# An antibody Fv against a bacterial alpha-galactosidase

An arginine on one of the helices of this bacterial alpha-galactosidase offers an antibody both a long side chain for aromatic rings to lie against and a charged tip for hydrogen bonds. All the complexes described here are computer models, and the binding outcomes are predictions drawn from them, not measurements.

Target: MPIKVAVIGAGSIGFTRRLMRDILTVSELADTIFAFTDISQQNLDMVTQLCRRDIEHNQLPATIEATLDRTRALADADYILCTIRQGGWMPFRWISTYL

Starting Fv: VH: EVQLVESGGGLVQPGGSLRLSCAASGFTFSFYSMNWVRQAPGKGLEWVGEIKDKSYSYTTHYAESVKGRFTISRDDSKNSLYLQMNSLKTEDTAVYYCARGEYGVYIGGKWYTTLDPWGQGTTVTVSS VL: DIVMTQTPLSLSVTPGQPASISCKSSQSLVYGKGYKLLNWVLQKPGQSPQRLIYEASYRASGVPDRFSGSGSGTDFTLKISRVEAEDVGVYYCMQSLNGYTFGQGTKLEIK

Predicted structure:
């Protein structure tokens, strides 16, 4: 089963892309599911397109779930990263079960 | 707020032509596939066709019932979707909706989308 | 082409009672890592269609929790736990695996 990494506040595009690329350099994680959510449709659109392009250009088996619905993004997530605001990250403890 | 507004409907004779427009706002239009869906009076919903975004070279796909007669195009600089309808038939009489291919899941090199939101529709009547 | 078949095509329900609508596809709508590419769309009288359920079971924004979707493979179900007057309209299932195909619709009326 691939792991699922949920990113809440994915609109911090530079950090979100770097996180994704770092994970995908590990061959055992090449099929990771990335669930992106943000309150901003515009930010979600941008990060989604850039990350999809990275996956497609490198022919990786990774999956993107893109949604404004935080509940959908968190469903069955193994790891959750939450940002406080655009341009910054507050580390969230990694949780295999969030409830 | 994400909105889609169709226009250009009207009355046309069989064999005629009509061009529909859909104006989009509240989202990055150029990132999304767009769709036309129609509904004949008293009938169910029928997908008409789609146009992909620029990343997929604006590739179009059509329902068999309209292939060769209808052409979907878009202008990303105007946030606009178009449906050119030629050689119209009475069975093309319907309310025409535009709908955004809302992202769901990217897997296997492809987006699997759903239709959200929908516009309010524009009515096309093909009658002698 | 993926054929979508809904039953029943018409449903008359006393307010407060449950309703159930079945949708059957001609081929499996489960793809990839278990994604169920089946959607429910509601068209209320005089309105345009609106997304109700996506990925078989996830409610669209603003959809009350009395609506639930379930199923896998070729068999899917939409349930309304307690029908209200505002729920009248036509319910369509829609596959999103290969293009889009709609069921015939199920008209929900209040007794």
């Amino acid at each position: 089963m691939p792991i699922k990494v949920a990113v809440i506040g994915a609109g911090s595009i530079g950090f979100t892309r770097r996180l994704m690329r770092d994970i995908l350099t590990v061959s055992e994680l090449a099929d990771t599911i990335f669930a992106f959510t943000d309150i901003s449709q515009q930010n979600l659109d941008m990060v989604t397109q850039l990350c999809r392009r990275d996956i497609e250009h490198n022919q990786l088996p990774a999956t993107i779930e893109a949604t404004l619905d935080r509940t959908r993004a968190l469903a069955d997530a193994d790891y959750i990263l939450c940002t406080i605001r655009q341009g910054g990250w507050m580390p969230f403890r990694w949780i295999s079960t969030y409830l | 707020e994400v909105q889609l507004v169709e226009s250009g409907g009207g009355l046309v004779q069989p064999g005629g032509s009509l061009r529909l427009s859909c104006a989009a706002s509240g989202f990055t239009f150029s990132f999304y596939s767009m769709n036309w869906v129609r509904q004949a009076p008293g009938k169910g919903l029928e997908w008409v066709g789609e146009i992909k975004d620029k990343s997929y070279s604006y590739t179009t796909h059509y329902a068999e019932s309209v292939k060769g007669r209808f052409t979907i195009s878009r202008d990303d600089s105007k946030n606009s979707l178009y449906l050119q309808m030629n050689s119209l038939k009475t069975e093309d009489t319907a309310v025409y909706y535009c709908a955004r291919g809302e992202y769901g899941v990217y897997i296997g090199g492809k987006w699997y989308t759903t239709l959200d939101p929908w516009g309010q529709g524009t009515t096309v009547t093909v009658s002698s | 082409d993926i054929v979508m078949t809904q039953t029943p095509l018409s449903l008359s329900v006393t307010p407060g009672q449950p309703a159930s609508i079945s949708c059957k596809s001609s081929q499996s709508l489960v793809y990839g890592k278990g994604y169920k590419l089946l959607n429910w769309v509601l068209q209320k009288p005089g309105q345009s269609p609106q997304r109700l359920i996506y990925e078989a079971s996830y409610r669209a924004s603003g959809v009350p929790d009395r609506f639930s979707g379930s199923g896998s493979g070729t068999d899917f179900t939409l349930k309304i736990s307690r029908v209200e007057a505002e729920d009248v309209g036509v319910y369509y299932c829609m596959q999103s695996l290969n293009g889009y195909t709609f069921g015939q619709g199920t008209k929900l009326e209040i007794k």

HC and LC mark the binder's heavy and light chains, each numbered sequentially rather than by an antibody scheme. At the start, that arginine, target R52, meets HC S55, Y106 and W111. HC CDR3 pairs with the backbone of the target strand at I64 and A66, while the LC reaches from target P2 across to R72. Each design makes one or more swaps in the template, meaning the best design so far.

## Around target R52 and the neighbouring strand

The HC Y106I variant is predicted to bind the target far less tightly than the template. This CDR3 tyrosine lies against target R52 and makes a backbone hydrogen bond with target I64. With isoleucine, no reliable bound arrangement emerges. Isoleucine could in principle keep the backbone bond, so the likelier loss is the flat ring against the arginine.

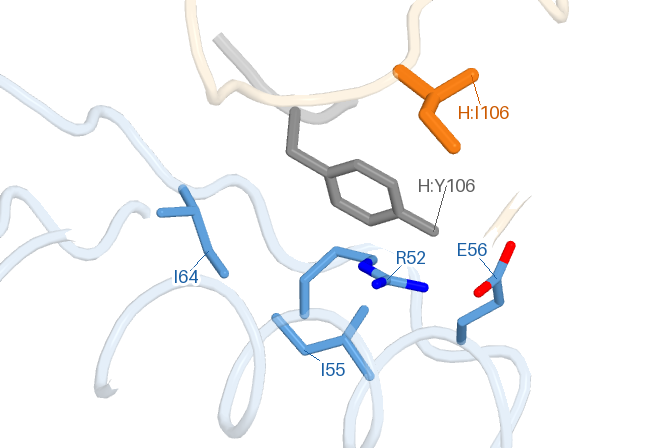
HC Y106I is laid onto the template's pose, with the old side chain gray, the new one orange and target R52, I55, E56 and I64 blue. Here and below, any dashes link polar atoms that lie close in one sampled model; a bond that most other predictions lack is treated as absent in the text.

Given HC S55H and LC Y58D together, predicted binding drops steeply. In the template's CDR2 loops, the serine hydrogen-bonds to target R52 and the tyrosine rests on target R72 and A75. The variant cannot be placed with confidence. Histidine may crowd R52, and aspartate lacks the tyrosine's broad surface, but the two effects cannot be separated.

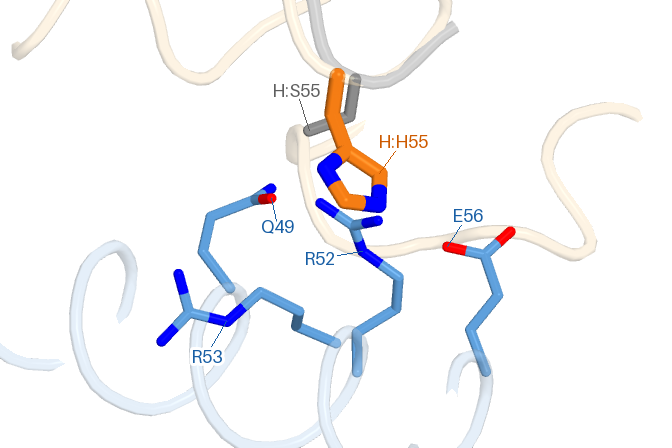
HC S55H is overlaid on the template's pose beside target Q49, R52, R53 and E56.

Modelled binding with HC Y103S and HC V105W worsens greatly. Before these CDR3 swaps, HC Y103 hydrogen-bonds to target Q49, and HC V105 only grazes target T63, I64 and E65. Afterwards the complex is too uncertain to read. Serine may fall short of Q49, or tryptophan may be too bulky beside the paired strand.

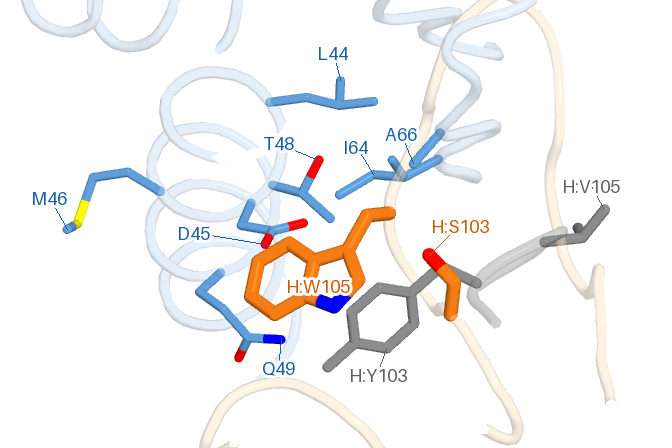
HC Y103S and V105W are laid onto the template's pose near target T48, Q49, I64 and A66.

In the HC V105I variant, predicted recognition of the target is improved, and this becomes the template. Isoleucine only brushes target T63 and I64, so its own contacts do not explain the gain. The changes appear at target E56, which now hydrogen-bonds to HC Y56 and HC Y106 and also packs against the latter. The slightly larger branched side chain may settle the loop into a better position.

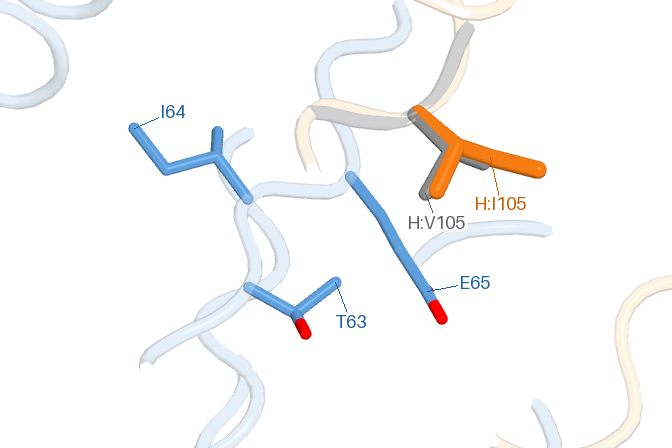
HC V105I is shown with target T63, I64 and E65.

## The CDR1 loops and their neighbours

The computed outcome of HC Y32K is a gain in binding, and the swap is carried forward. The CDR1 tyrosine hydrogen-bonds to target Q41 and D45 and leans on D45. Lysine replaces these contacts with a salt bridge to D45, which suggests that this acidic spot prefers an opposite charge to a neutral ring.

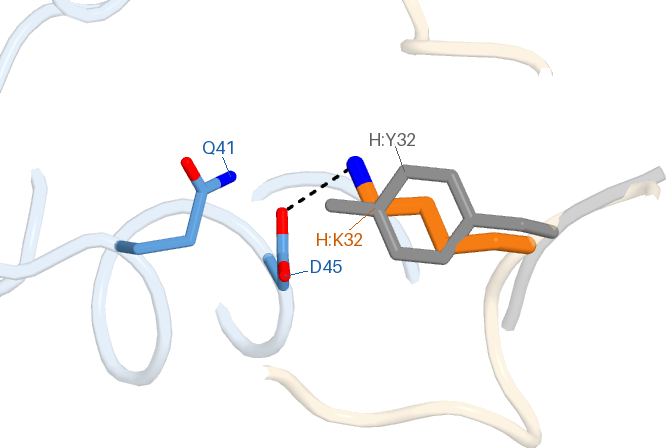
HC Y32K is shown with target Q41 and D45.

Predicted binding after LC Y35V is much weaker. This CDR1 tyrosine lies across target T63 and E65 and hydrogen-bonds to E65, whereas valine hardly reaches target E65 and R72. Nearby LC K33 also loses its hydrogen bonds to target T63 and the backbone of D31 and P61. New packing of HC Y103 against target Q41 does not compensate. The LC tyrosine may therefore position its loop as well as grip the strand.

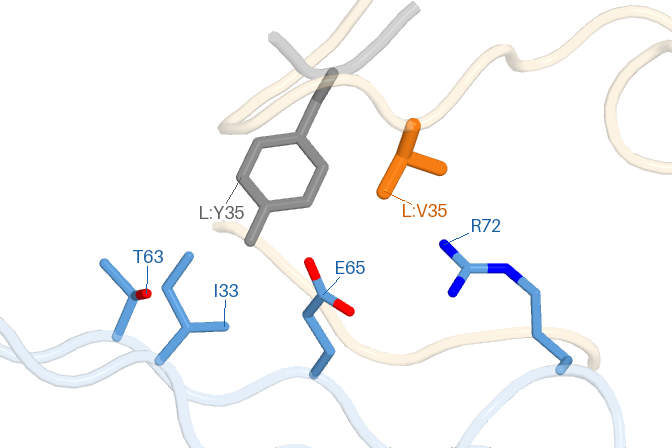
LC Y35V is shown with target I33, T63, E65 and R72.

The design combining HC Y56K and LC Y35A is expected to bind less tightly than the template. Neither new residue keeps a steady contact, so the HC hydrogen bond to target E56 and the LC hold on target T63 and E65 both disappear. The Fv also docks differently, so the milder loss is no evidence that alanine fits the original site better than valine.

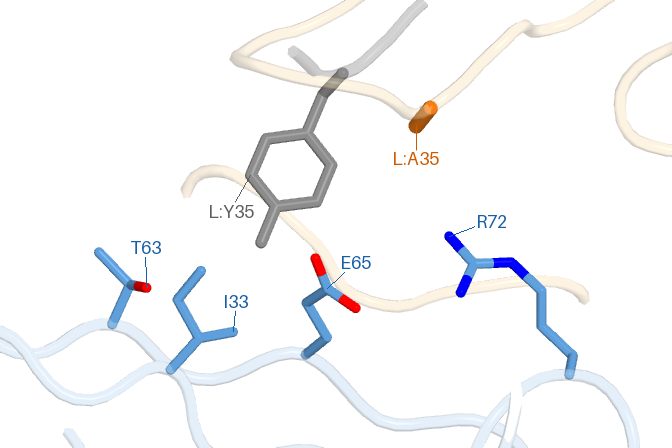
LC Y35A is shown with target I33, T63, E65 and R72.

Given HC W111Y and LC K33F, modelled binding drops sharply. In HC CDR3, tyrosine keeps the tryptophan's packing against target T48 and R52 but loses A66. In the LC, phenylalanine still meets target P2 and I33 but gives up the lysine's hydrogen bonds to target D31, P61 and T63. Added HC packing elsewhere, against target R52, T63 and T67, does not rescue the design. Either swap could be responsible.

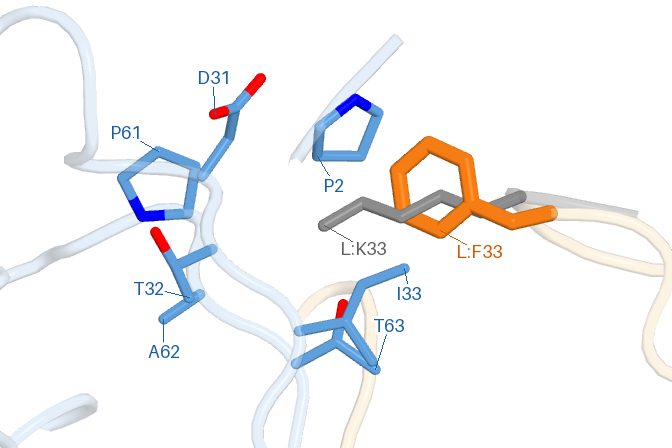
LC K33F is shown with target P2, D31, I33, P61 and T63.

Predicted binding with HC Y103L and LC K33Y improves, and both swaps enter the template. Leucine trades the hydrogen bond to target Q49 for packing against target T48. The new LC tyrosine loses the lysine's hydrogen bonds but covers target M1 as well as P2 and I33, and HC I107 regains contact with target T63. Added nonpolar contact may explain the gain, though neither swap can take sole credit. The lysine's hydrogen bonds appear dispensable, at least in this pairing.

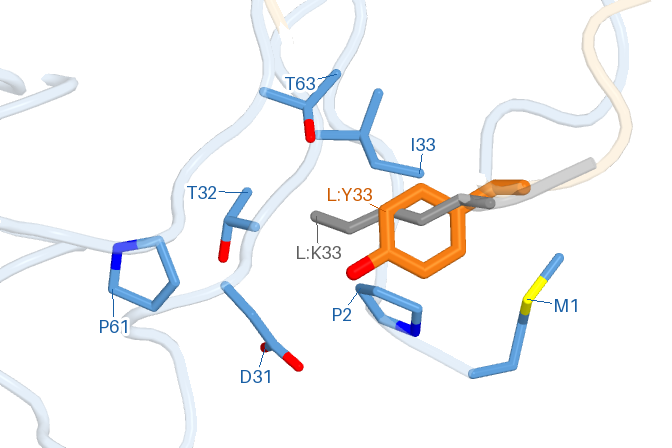
LC K33Y is shown with target M1, P2, D31, I33, P61 and T63.

In the HC F31S variant, computed recognition is poorer than in the template. The CDR1 phenylalanine spreads over target D45, M46 and Q49, and its backbone hydrogen-bonds to Q49. Serine only skims D45 and Q49, so lost coverage of the helix is the likely cost. Elsewhere, HC L103 shifts from target T48 to L44, HC E102 moves away from the like charge of target D45, and LC Y54 settles against target R72.

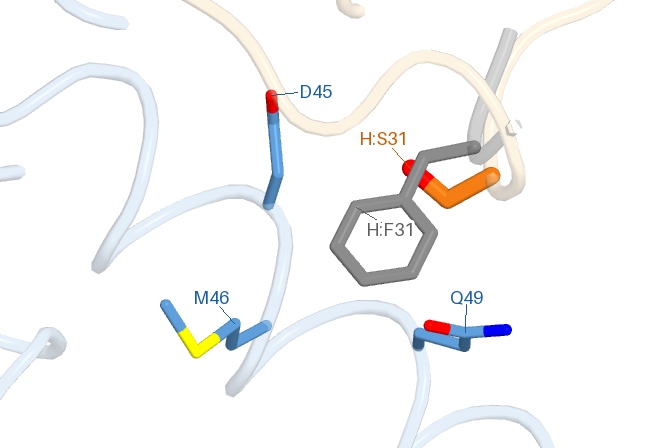
HC F31S is shown with target D45, M46 and Q49.

## The CDR2 tyrosines

The predicted outcome of LC Y58F is no real change in binding, and the template keeps its tyrosine. That ring rests on target R72, while phenylalanine touches both R72 and A75. The hydroxyl seems to add little here.

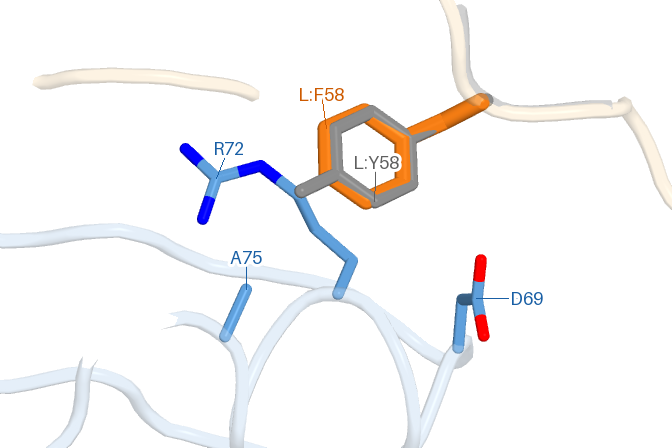
LC Y58F is shown with target D69, R72 and A75.

Modelled binding after HC Y56F is about the same, so the swap is not kept. Removing the hydroxyl ends the hydrogen bond to target E56, and the ring lies against target R52 instead. HC S55 loses its bond to R52, and HC L103 its contact with target T48. The new packing may roughly offset these losses.

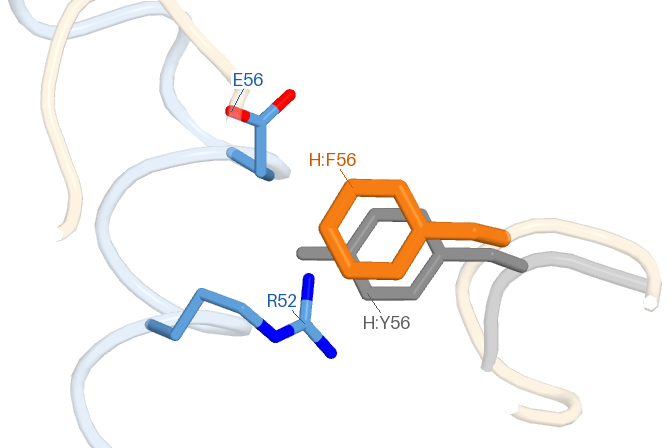
HC Y56F is shown with target R52 and E56.

## Along the target strand to D69

The LC Y35E variant is predicted to bind far less tightly than the template. The tyrosine's packing against target T63 and E65 and its hydrogen bond to E65 give way to a complex with no dependable geometry. Glutamate would probably repel E65. Designs with uncharged valine or alanine here also fare worse, however, so the missing tyrosine is the common thread.

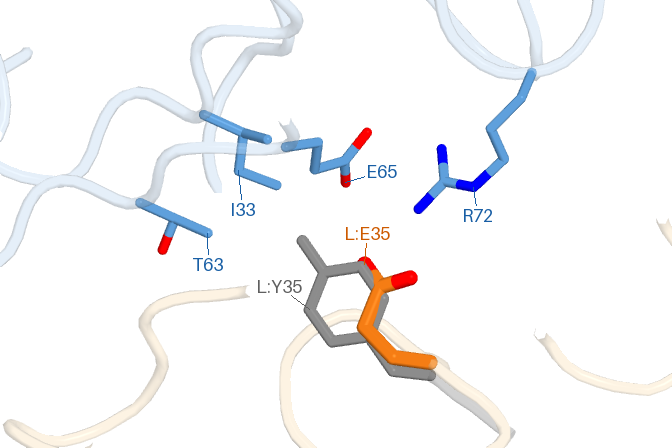
LC Y35E is overlaid on the template's pose with target I33, T63, E65 and R72.

Given HC E102R and HC Y106P, expected binding drops a long way. In the template, HC E102 hydrogen-bonds to target Q41 while sitting near acidic D45. HC Y106 lies against target R52 and E56 and hydrogen-bonds to E56 and the I64 backbone. The variant finds no convincing placement. Proline lacks both the aromatic ring and a backbone NH, making it a plausible cause, but the arginine's own effect remains unknown.

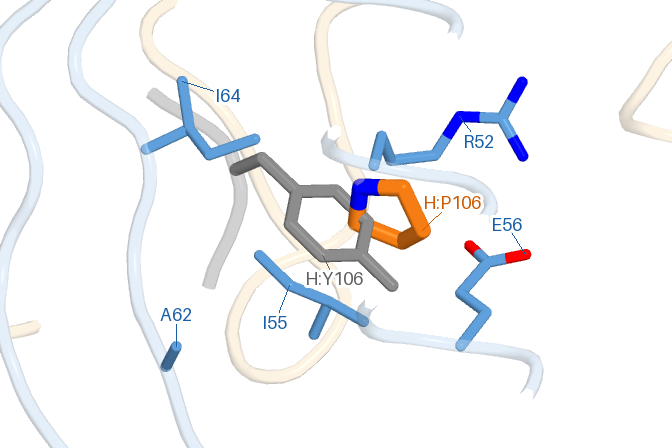
HC Y106P is laid onto the template's pose with target R52, I55, E56, A62 and I64.

Computed binding with LC Y54L worsens severely. This framework tyrosine hydrogen-bonds to target D69, which leucine's side chain cannot do. The variant's position on the target is uncertain, so the lost bond is only a probable explanation.

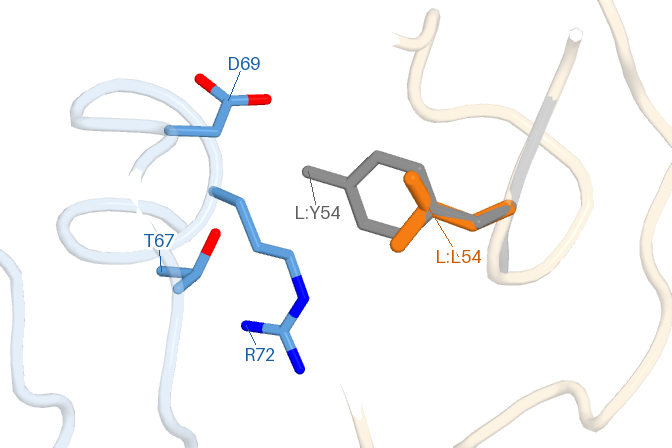
LC Y54L is overlaid on the template's pose with target T67, D69 and R72.

Predicted binding after LC Y54V is also much weaker, again without a trustworthy complex. Valine is shorter than leucine and equally unable to bond to target D69. Together, these designs suggest that hydrophobicity alone is insufficient here, though they do not separate the value of the ring from that of its hydroxyl.

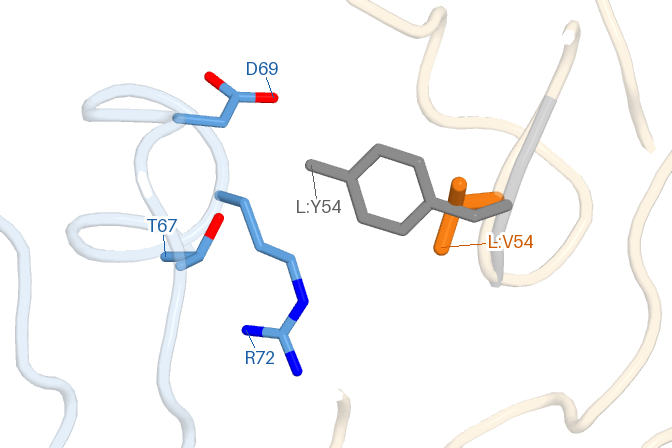
LC Y54V is laid onto the template's pose with target T67, D69 and R72.

## The whole interface

The best design carries HC Y32K, HC Y103L, HC V105I and LC K33Y. It is predicted to bind far better than the starting Fv, and its interface is modelled with confidence.

Final Fv: VH: EVQLVESGGGLVQPGGSLRLSCAASGFTFSFKSMNWVRQAPGKGLEWVGEIKDKSYSYTTHYAESVKGRFTISRDDSKNSLYLQMNSLKTEDTAVYYCARGELGIYIGGKWYTTLDPWGQGTTVTVSS VL: DIVMTQTPLSLSVTPGQPASISCKSSQSLVYGYGYKLLNWVLQKPGQSPQRLIYEASYRASGVPDRFSGSGSGTDFTLKISRVEAEDVGVYYCMQSLNGYTFGQGTKLEIK

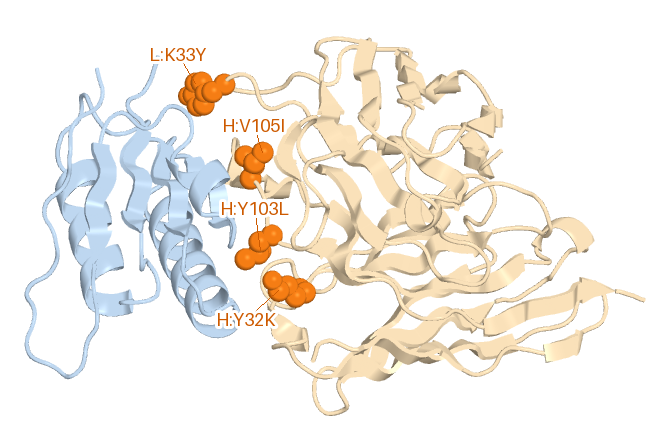
The final complex shows the target in pale blue, the binder in pale orange and the side chains that differ from the start as orange spheres.

The predictions favor a binder that pairs the backbone of HC G104 and Y106 with target A66 and I64 and surrounds that pairing with aromatic side chains. Tyrosines appear to carry the interface: HC Y106 against target R52 and E56, LC Y35 across target T63 and E65, and framework LC Y54 reaching target D69. Along the target helix, the models prefer a broad ring at HC 31 and a positive charge at HC 32, facing target D45.

Isoleucine is favored over valine at HC 105, and leucine at HC 103 is favored as a pair with tyrosine at LC 33. Either tyrosine or phenylalanine serves at HC 56 and LC 58. The salt bridge from LC E55 to target R72 persists but is untested.

The predictions argue against aliphatic, small or acidic replacements for the main tyrosines, and against shrinking HC F31. Proline at HC 106, tryptophan at HC 105 and a smaller ring at HC 111 also call for caution, although each appears only alongside another swap.